Engineer: The target is a CarD-like/TRCF RNAP-interacting domain-containing protein from Eubacteriales: MFEKGEFIVYGNAGVCEVRDITTLDMKGAAKNKLYYILSPRHHRDSKIFTPVEGNKTVMRAVLTKEEADILIDNIRDIEELWVGNDKLREEKYKETMRSCECRDWIRIIKTLYLRKQERIAQGKKTTAMDEKYLRMAEDNLYSELSVALGVPKEQMEEHIANRMVQKGDKAKF

The starting nanobody, numbered sequentially along its chain, is: QLQLVESGGGLVQAGGSMRLSCAASRNFLIYSMGWHRQAPGKQRELVAKIVGRITDYADSVKGRFTISRDNTKNTVYLQMNSLKVEDTAVYYCAATLLFVGIEYWGQGTQVTVSS

The two are predicted to dock like this:
Amino acid sequence: MFEKGEFIVYGNAGVCEVRDITTLDMKGAAKNKLYYILSPRHHRDSKIFTPVEGNKTVMRAVLTKEEADILIDNIRDIEELWVGNDKLREEKYKETMRSCECRDWIRIIKTLYLRKQERIAQGKKTTAMDEKYLRMAEDNLYSELSVALGVPKEQMEEHIANRMVQKGDKAKF
Amino acid sequence: QLQLVESGGGLVQAGGSMRLSCAASRNFLIYSMGWHRQAPGKQRELVAKIVGRITDYADSVKGRFTISRDNTKNTVYLQMNSLKVEDTAVYYCAATLLFVGIEYWGQGTQVTVSS
């Protein structure tokens, strides 16, 4: 059970803050059933009401600092997605996003970085679909890491880059 | 594909200064960027490296060269002071896309230091 003030990942809404845990006085609501009141980080004016128990949507704690550090240290080893049938590409992206796991967001980011480079080499533009999923995966990943590491979201790319080089860099001057 | 274009090279007298620029076609916050040089008859060597705000330098240029970046212009600079004849080389900008390990290189700019 999550606590008031805790940050969680809640399905498609991404990183949310638990604003309150309470019963709701609504028609048809079970009188003693507890609900989370969630505030998505990217839409702070929005509120999500979801049951504490019996929830079918992915709901998990944001990574700890230690887990986030380990994730960053392993980015190079996370393999991109395999898309065997290009007609099923978006379905594969959707399936991967549904896990709401940081590793899967990284897989999408790496896949789309590589695909963008391949398309540019062929004289092609990136597609609107590719840009949509890249933006979604980056936004979710950076929002969660920002909370886990206590680093402002707008500084997250620099933070990740610095750690990746420090951990893997035995610079050869 | 990431494109890197060097500029600012040319002829300078020993003891002088010069600034090299490397313009990138894209935002490079998830890139490791660096300057390499290749003198005639020598192997290419890393001169300076920058990742985010962290910089590092070859011993031969420490205290004389400064690498910096301007993210609003997607540009990395190499300020070269107290130039020596042995600094004469073709200078190359390079970038590594950190998530996937792909390297990109510019075409190079000539720096010639005369005595």
């Amino acid at each position: 059970m999550f606590e008031k003030g805790e940050f969680i990942v809640y399905g498609n809404a991404g990183v949310c803050e638990v604003r309150d845990i309470t019963t709701l006085d609504m028609k048809g609501a079970a009188k003693n059933k507890l609900y989370y009141i969630l505030s998505p980080r990217h839409h702070r004016d929005s509120k999500i009401f979801t049951p504490v128990e019996g929830n079918k949507t992915v709901m998990r704690a944001v990574l700890t600092k230690e887990e986030a550090d380990i994730l960053i240290d392993n980015i190079r080893d996370i393999e991109e997605l395999w898309v065997g049938n290009d007609k099923l590409r978006e379905e594969k992206y959707k399936e991967t996003m549904r896990s709401c796991e940081c590793r899967d967001w990284i897989r999408i980011i790496k896949t789309l970085y590589l695909r963008k480079q391949e398309r540019i080499a062929q004289g092609k533009k990136t597609t609107a679909m590719d840009e949509k999923y890249l933006r979604m995966a980056e936004d979710n990943l950076y929002s969660e890491l920002s909370v886990a590491l206590g680093v402002p979201k707008e500084q997250m790319e620099e933070h990740i880059a610095n750690r990746m080089v420090q951990k893997g860099d035995k610079a050869k001057f | 594909q990431l494109q890197l274009v060097e500029s600012g090279g040319g002829l300078v007298q020993a003891g002088g200064s010069m600034r090299l620029s490397c313009a990138a076609s894209r935002n490079f916050l998830i890139y490791s960027m660096g300057w390499h040089r290749q003198a005639p008859g020598k192997q290419r060597e890393l001169v300076a490296k920058i990742v985010g705000r962290i910089t590092d330098y070859a011993d031969s240029v420490k205290g004389r060269f400064t690498i910096s970046r301007d993210n609003t212009k997607n540009t990395v600079y190499l300020q070269m002071n107290s130039l020596k004849v042995e600094d004469t080389a073709v200078y190359y900008c390079a970038a590594t896309l950190l998530f996937v390990g792909i390297e990109y290189w510019g075409q190079g700019t000539q720096v010639t230091v005369s005595s």

Analyst: All structures and changes in binding described here are predictions rather than measurements.

Engineer: The first trial is F99E, in the binder's CDR3. What does the phenylalanine touch, and how does glutamate compare?

Analyst: F99 rests against target I75, I109, K110, Y113, I160 and M164, with a backbone hydrogen bond to K110. Predicted affinity falls sharply with glutamate. The variant has no reliable pose, probably because a charge is costly to bury among these mostly nonpolar helical residues.

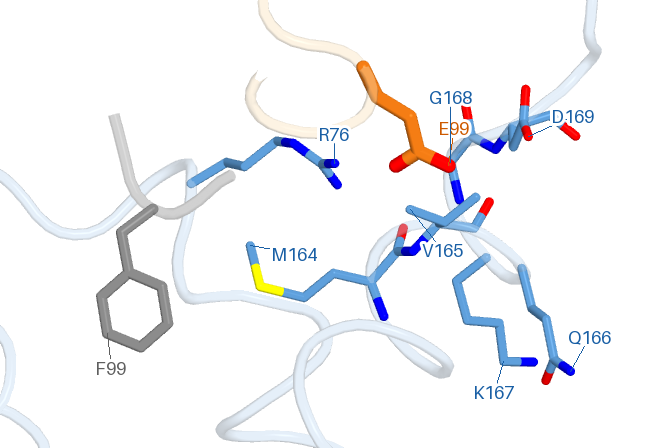
Binder F99E, with the old side chain in gray, the new in orange, and target residues including R76, M164 and D169 in blue. Here and below, any dashes link polar atoms that lie close in one sampled model; the discussion ignores those that don't recur across predictions.

Engineer: What about F99M, at that same patch?

Analyst: It scores below the start and cannot be placed with confidence. Methionine is hydrophobic, but its flexible chain may be a poor substitute for a broad, rigid ring.

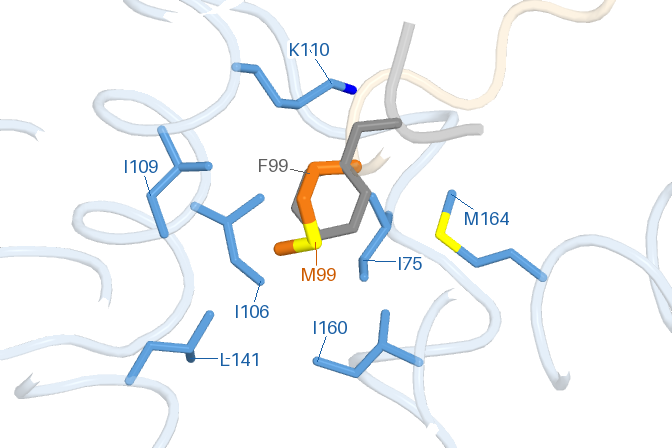
Binder F99M among target I75, I109, K110, I160 and M164.

Engineer: How does G52Q fare in CDR2?

Analyst: G52 only grazes target E158. Glutamine is expected to reduce affinity. With the pose uncertain, contacts offer no explanation, though the loop may need glycine's small size or backbone freedom.

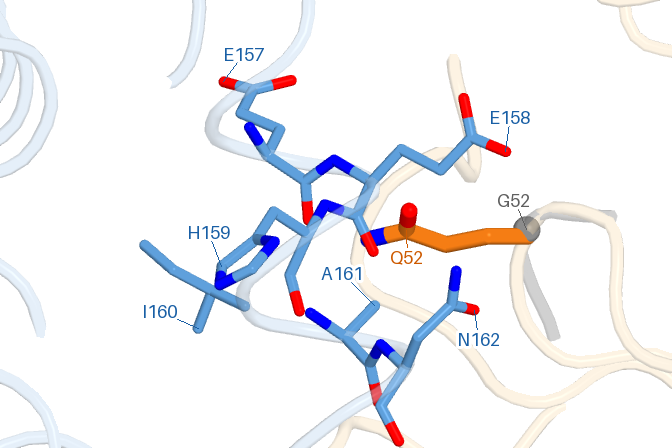
Binder G52Q beside the target stretch from E157 to N162.

Engineer: And R26Y in CDR1?

Analyst: R26 makes marginal contact with target I120. The replacement is predicted to be harmful. No dependable pose emerges, so the cause is unclear.

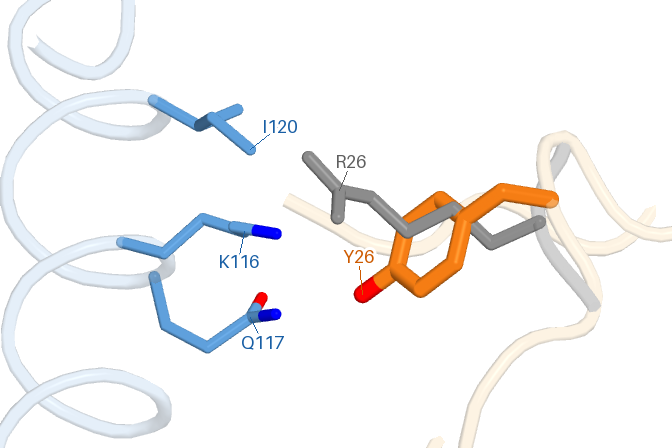
Binder R26Y with target K116, Q117 and I120.

Engineer: What does L29D do in the same loop?

Analyst: L29 just brushes target E157, and predicted affinity falls with aspartate. The binding geometry is unresolved, but repulsion between two neighbouring acids is a plausible reason.

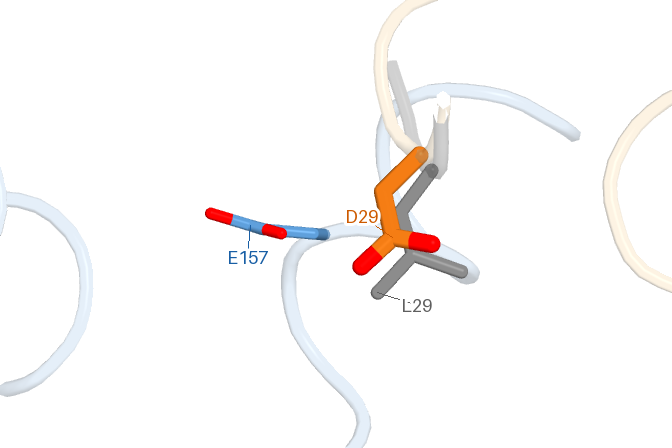
Binder L29D near target E157.

Engineer: Back in CDR3, what happens with L97H?

Analyst: L97 has no consistent contact with the target. This variant scores far above the start and becomes the working design. H97 lies against target Y113, and the pose shifts. Binder I54 now meets target V165, binder R69 forms a salt bridge with target E158, and binder L98 gains a backbone hydrogen bond to target R76. In exchange, binder R53 and Y104 lose their hydrogen bonds, and binder V100 leaves target L114. Ring packing on Y113 may settle the nanobody into a better orientation.

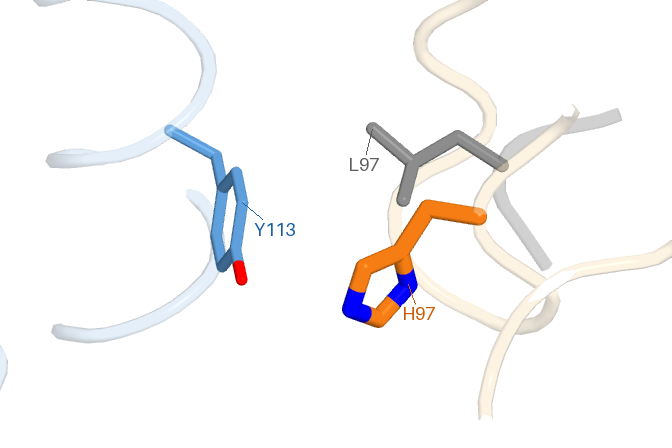
Binder L97H with target Y113.

Engineer: With H97 carried forward, what comes of D56T?

Analyst: D56, in CDR2, lies against the target's terminal F173. The replacement is predicted to be neutral and is not kept. Threonine makes the same contact, which suggests the charge matters little here.

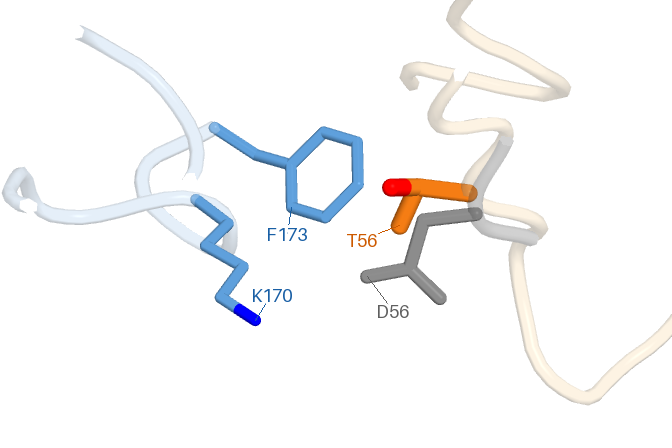
Binder D56T near target K170 and F173.

Engineer: How about I102P in CDR3?

Analyst: I102 sits on target Y113 and Q117. Proline is predicted to be strongly deleterious. It touches target L114 and Q117 but leaves Y113, and binder L98 loses its bond to target R76. Proline's constrained backbone may distort the loop, outweighing a new salt bridge from binder R53 to target E158.

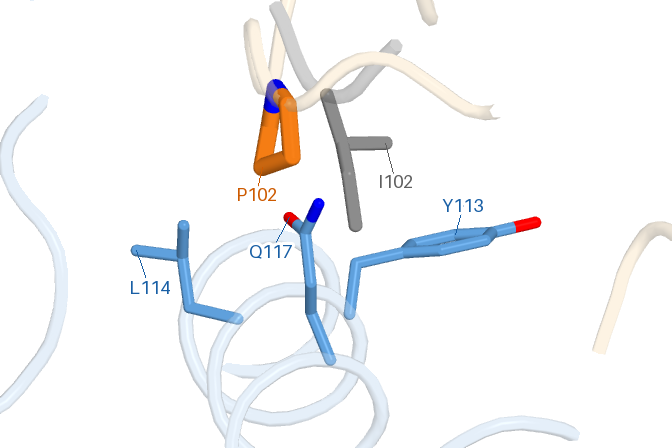
Binder I102P with target Y113, L114 and Q117.

Engineer: Binder H97 rests on target Y113. What does H97W change?

Analyst: Predicted affinity falls, so histidine stays. Tryptophan reaches both Y113 and L114 on the target, but the pose moves. Despite new hydrogen bonds elsewhere, binder R69 loses its salt bridge, and binder L29 and I54 part from target E157 and V165, respectively. A compact ring seems to engage Y113 without displacing those other contacts.

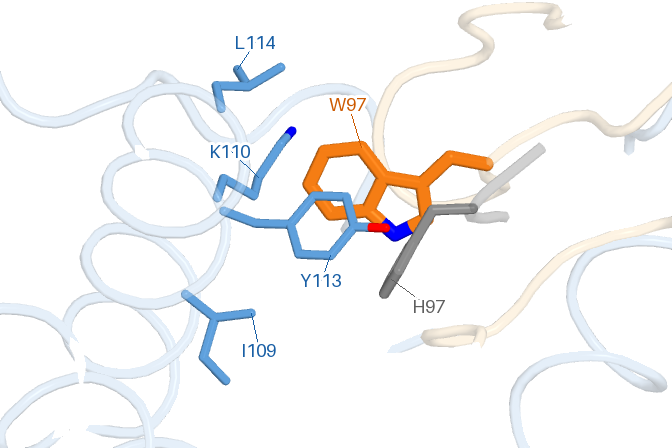
Binder H97W with target I109, K110, Y113 and L114.

Engineer: What is the result for Y31R in CDR1?

Analyst: Y31 has only a glancing contact with target Y113. Arginine is expected to reduce affinity greatly, and leaves no trustworthy pose. So light a contact does not explain this; the tyrosine may help support the binder's own loops.

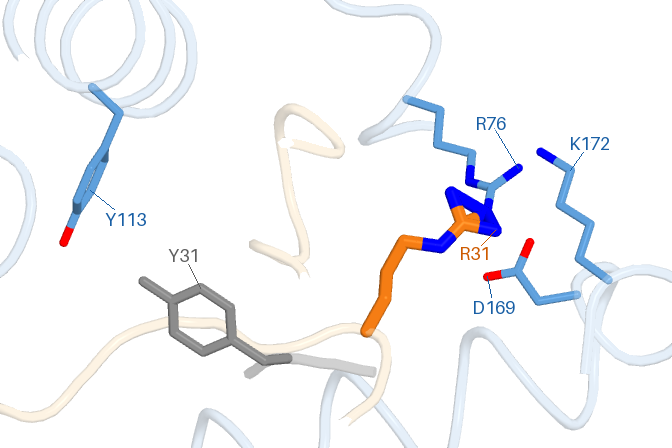
Binder Y31R with target R76, Y113, D169 and K172.

Engineer: And Y104W, at the end of CDR3?

Analyst: In the working design, Y104 skims target Y113. Tryptophan scores about level and is not adopted. It lies along target K116, Q117 and I120, while binder F99 loses its packing against target K110. Added contact here apparently brings little net gain.

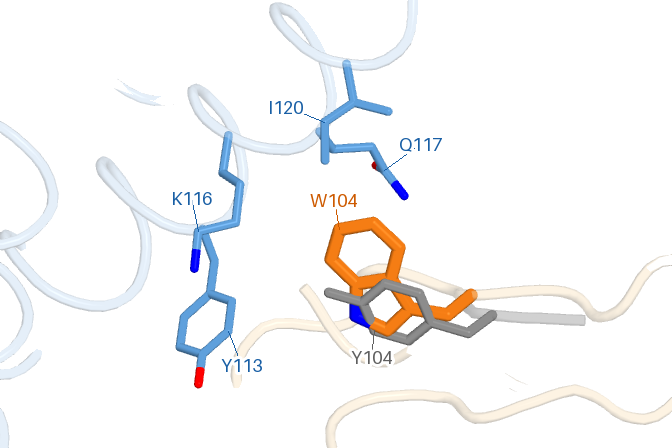
Binder Y104W with target Y113, K116, Q117 and I120.

Engineer: What about I102G, where the binder's isoleucine meets target Y113 and Q117?

Analyst: It scores far below the working design. Glycine makes no lasting target contact, and binder F99 slips off target M164, although binder Y104 regains its hydrogen bond to target Q117. Together with proline, this suggests that position 102 needs a substantial side chain to cover Y113 and brace the loop.

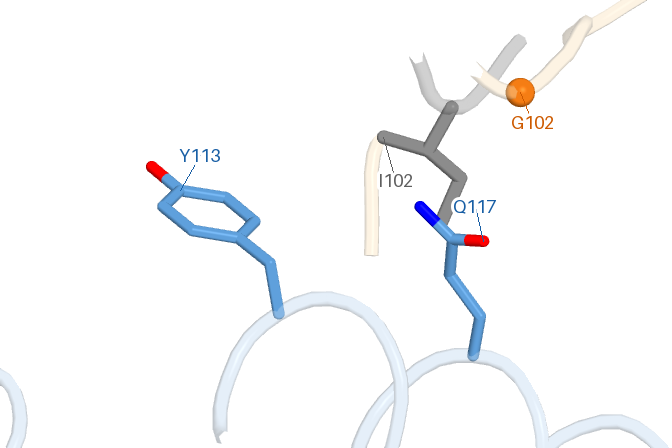
Binder I102G beside target Y113 and Q117.

Engineer: How does V51L compare in CDR2?

Analyst: V51 nestles against target V165. Leucine is predicted to be harmful. It keeps V165 and adds target F173, but the binder loses the R69 salt bridge, L29's contact with target E157 and F99's with target M164. The longer side chain may nudge the binder away from that helix, at a cost that new contacts elsewhere do not repay.

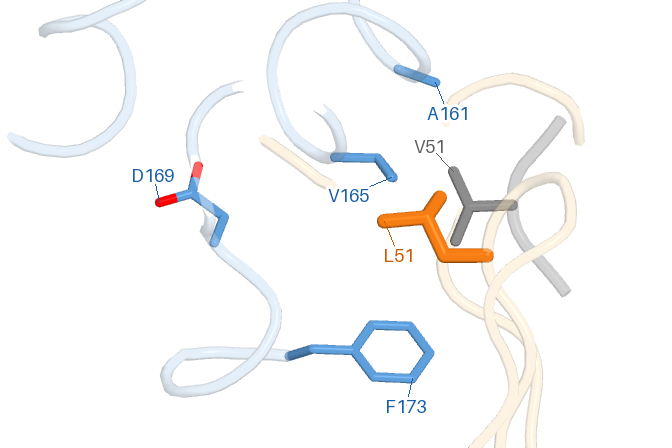
Binder V51L with target A161, V165, D169 and F173.

Engineer: And R53T, two residues along?

Analyst: R53 scarcely reaches target N162. Predicted affinity rises with threonine, which joins H97 in the working design. T53 leans on target E158 and hydrogen-bonds to N162 through both backbone and side chain. Elsewhere, binder F99 trades packing on target K110 for I160, and binder L98 loses its bond to target R76. A short polar side chain probably suits this helix surface better than a long, mobile arginine.

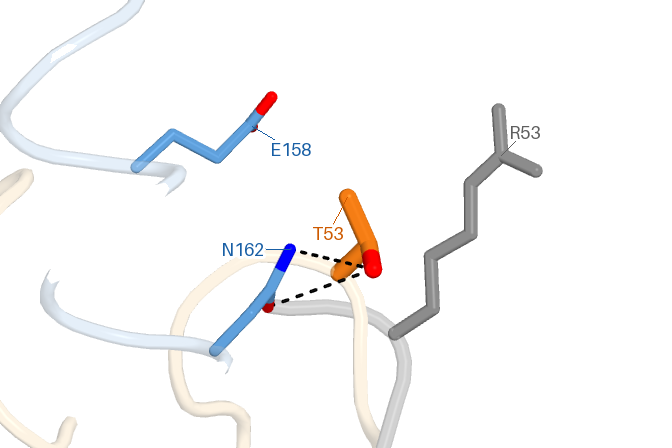
Binder R53T with target E158 and N162.

Engineer: On that background, what does Y104H do?

Analyst: Binder Y104 still only grazes target Y113. Histidine is predicted to be harmless but no improvement, so tyrosine stays. H104 lightly touches target Q117. With three different rings performing alike, this looks like a tolerant edge of the interface.

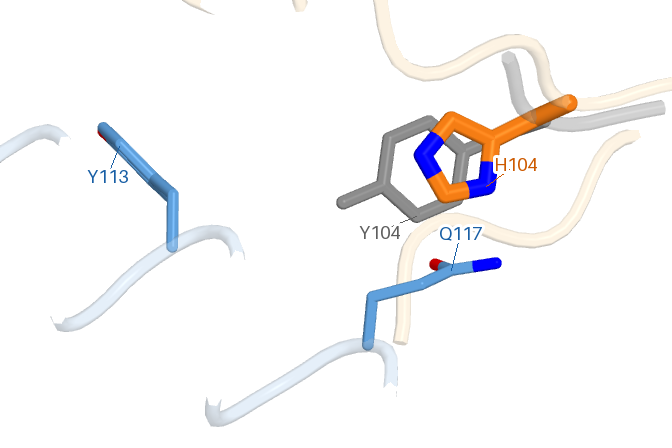
Binder Y104H near target Y113 and Q117.

Engineer: What happens with F99H?

Analyst: Binder F99 now sits among target I75, I109, I160 and M164, retaining its backbone bond to K110. Predicted affinity drops steeply with histidine, and no convincing pose remains. Its smaller, more polar ring probably matches this hydrophobic pocket poorly.

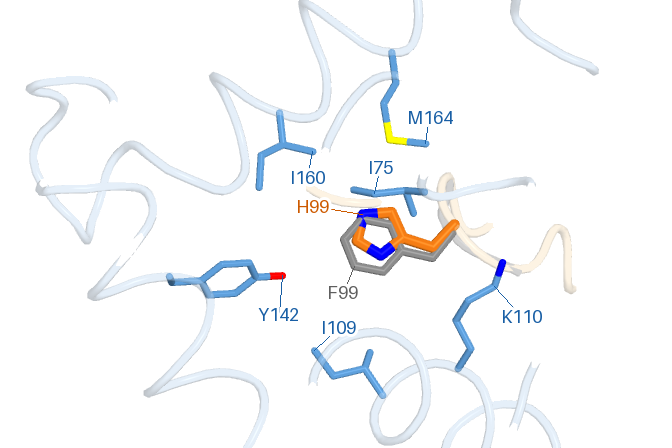
Binder F99H with target I75, I109, K110, Y142, I160 and M164.

Engineer: And F99Y, in the same pocket?

Analyst: Predicted affinity is essentially unchanged, and phenylalanine is retained. Tyrosine keeps the hydrophobic contacts and hydrogen-bonds to target Y142, while the backbone bond to K110 is absent. The new bond may offset the cost of burying a hydroxyl. Across the replacements here, a six-membered aromatic ring appears to be what matters.

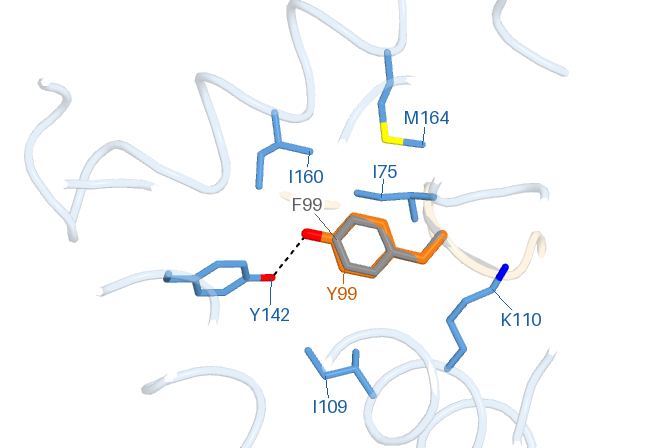
Binder F99Y with target I75, I109, K110, Y142, I160 and M164.

Engineer: How does the neighbouring replacement V100L fare?

Analyst: Binder V100 contacts target K110 and L114. Leucine is expected to reduce affinity substantially. It keeps both contacts and adds target Y113, but binder K49 loses its salt bridge to target D169. The extra bulk may alter how the nanobody sits, though the link to that bridge is an inference.

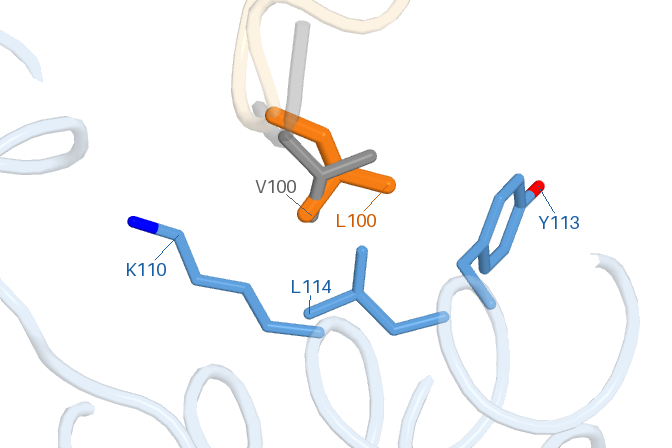
Binder V100L with target K110, Y113 and L114.

Engineer: Which design ranks highest overall?

Analyst: The one carrying L97H and R53T, which scores far above the start and has a confidently predicted interface: QLQLVESGGGLVQAGGSMRLSCAASRNFLIYSMGWHRQAPGKQRELVAKIVGTITDYADSVKGRFTISRDNTKNTVYLQMNSLKVEDTAVYYCAATHLFVGIEYWGQGTQVTVSS

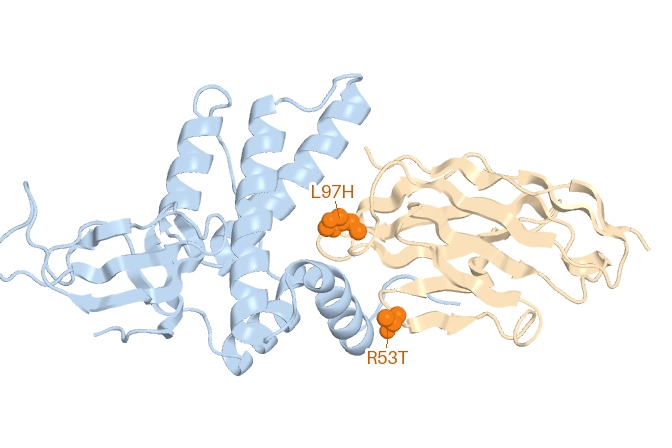
The whole final complex, with the target pale blue, the binder pale orange, and the changed side chains H97 and T53 as orange spheres.

Engineer: So what does this target want from a binder?

Analyst: The predictions favor phenylalanine or tyrosine at binder position 99, in the pocket of target I75, I109, I160 and M164. Around it, they favor a compact histidine ring at 97, a small branched valine at 100 and isoleucine at 102, together covering the target helix from K110 to Q117.

In CDR2, they favor valine at 51 against target V165, glycine at 52 and a short hydrogen-bonding threonine at 53 beside target N162. The best design also holds salt bridges from binder K49 and R69 to target D169 and E158, respectively. Binder positions 56 and 104 tolerate the replacements tried.

The predictions argue against glutamate, histidine or methionine at 99, proline or glycine at 102, and extra bulk at 51, 97 or 100, where a local contact is gained while others are lost. They also favor keeping binder R26, L29 and Y31, since even a residue with little target contact can be costly to replace.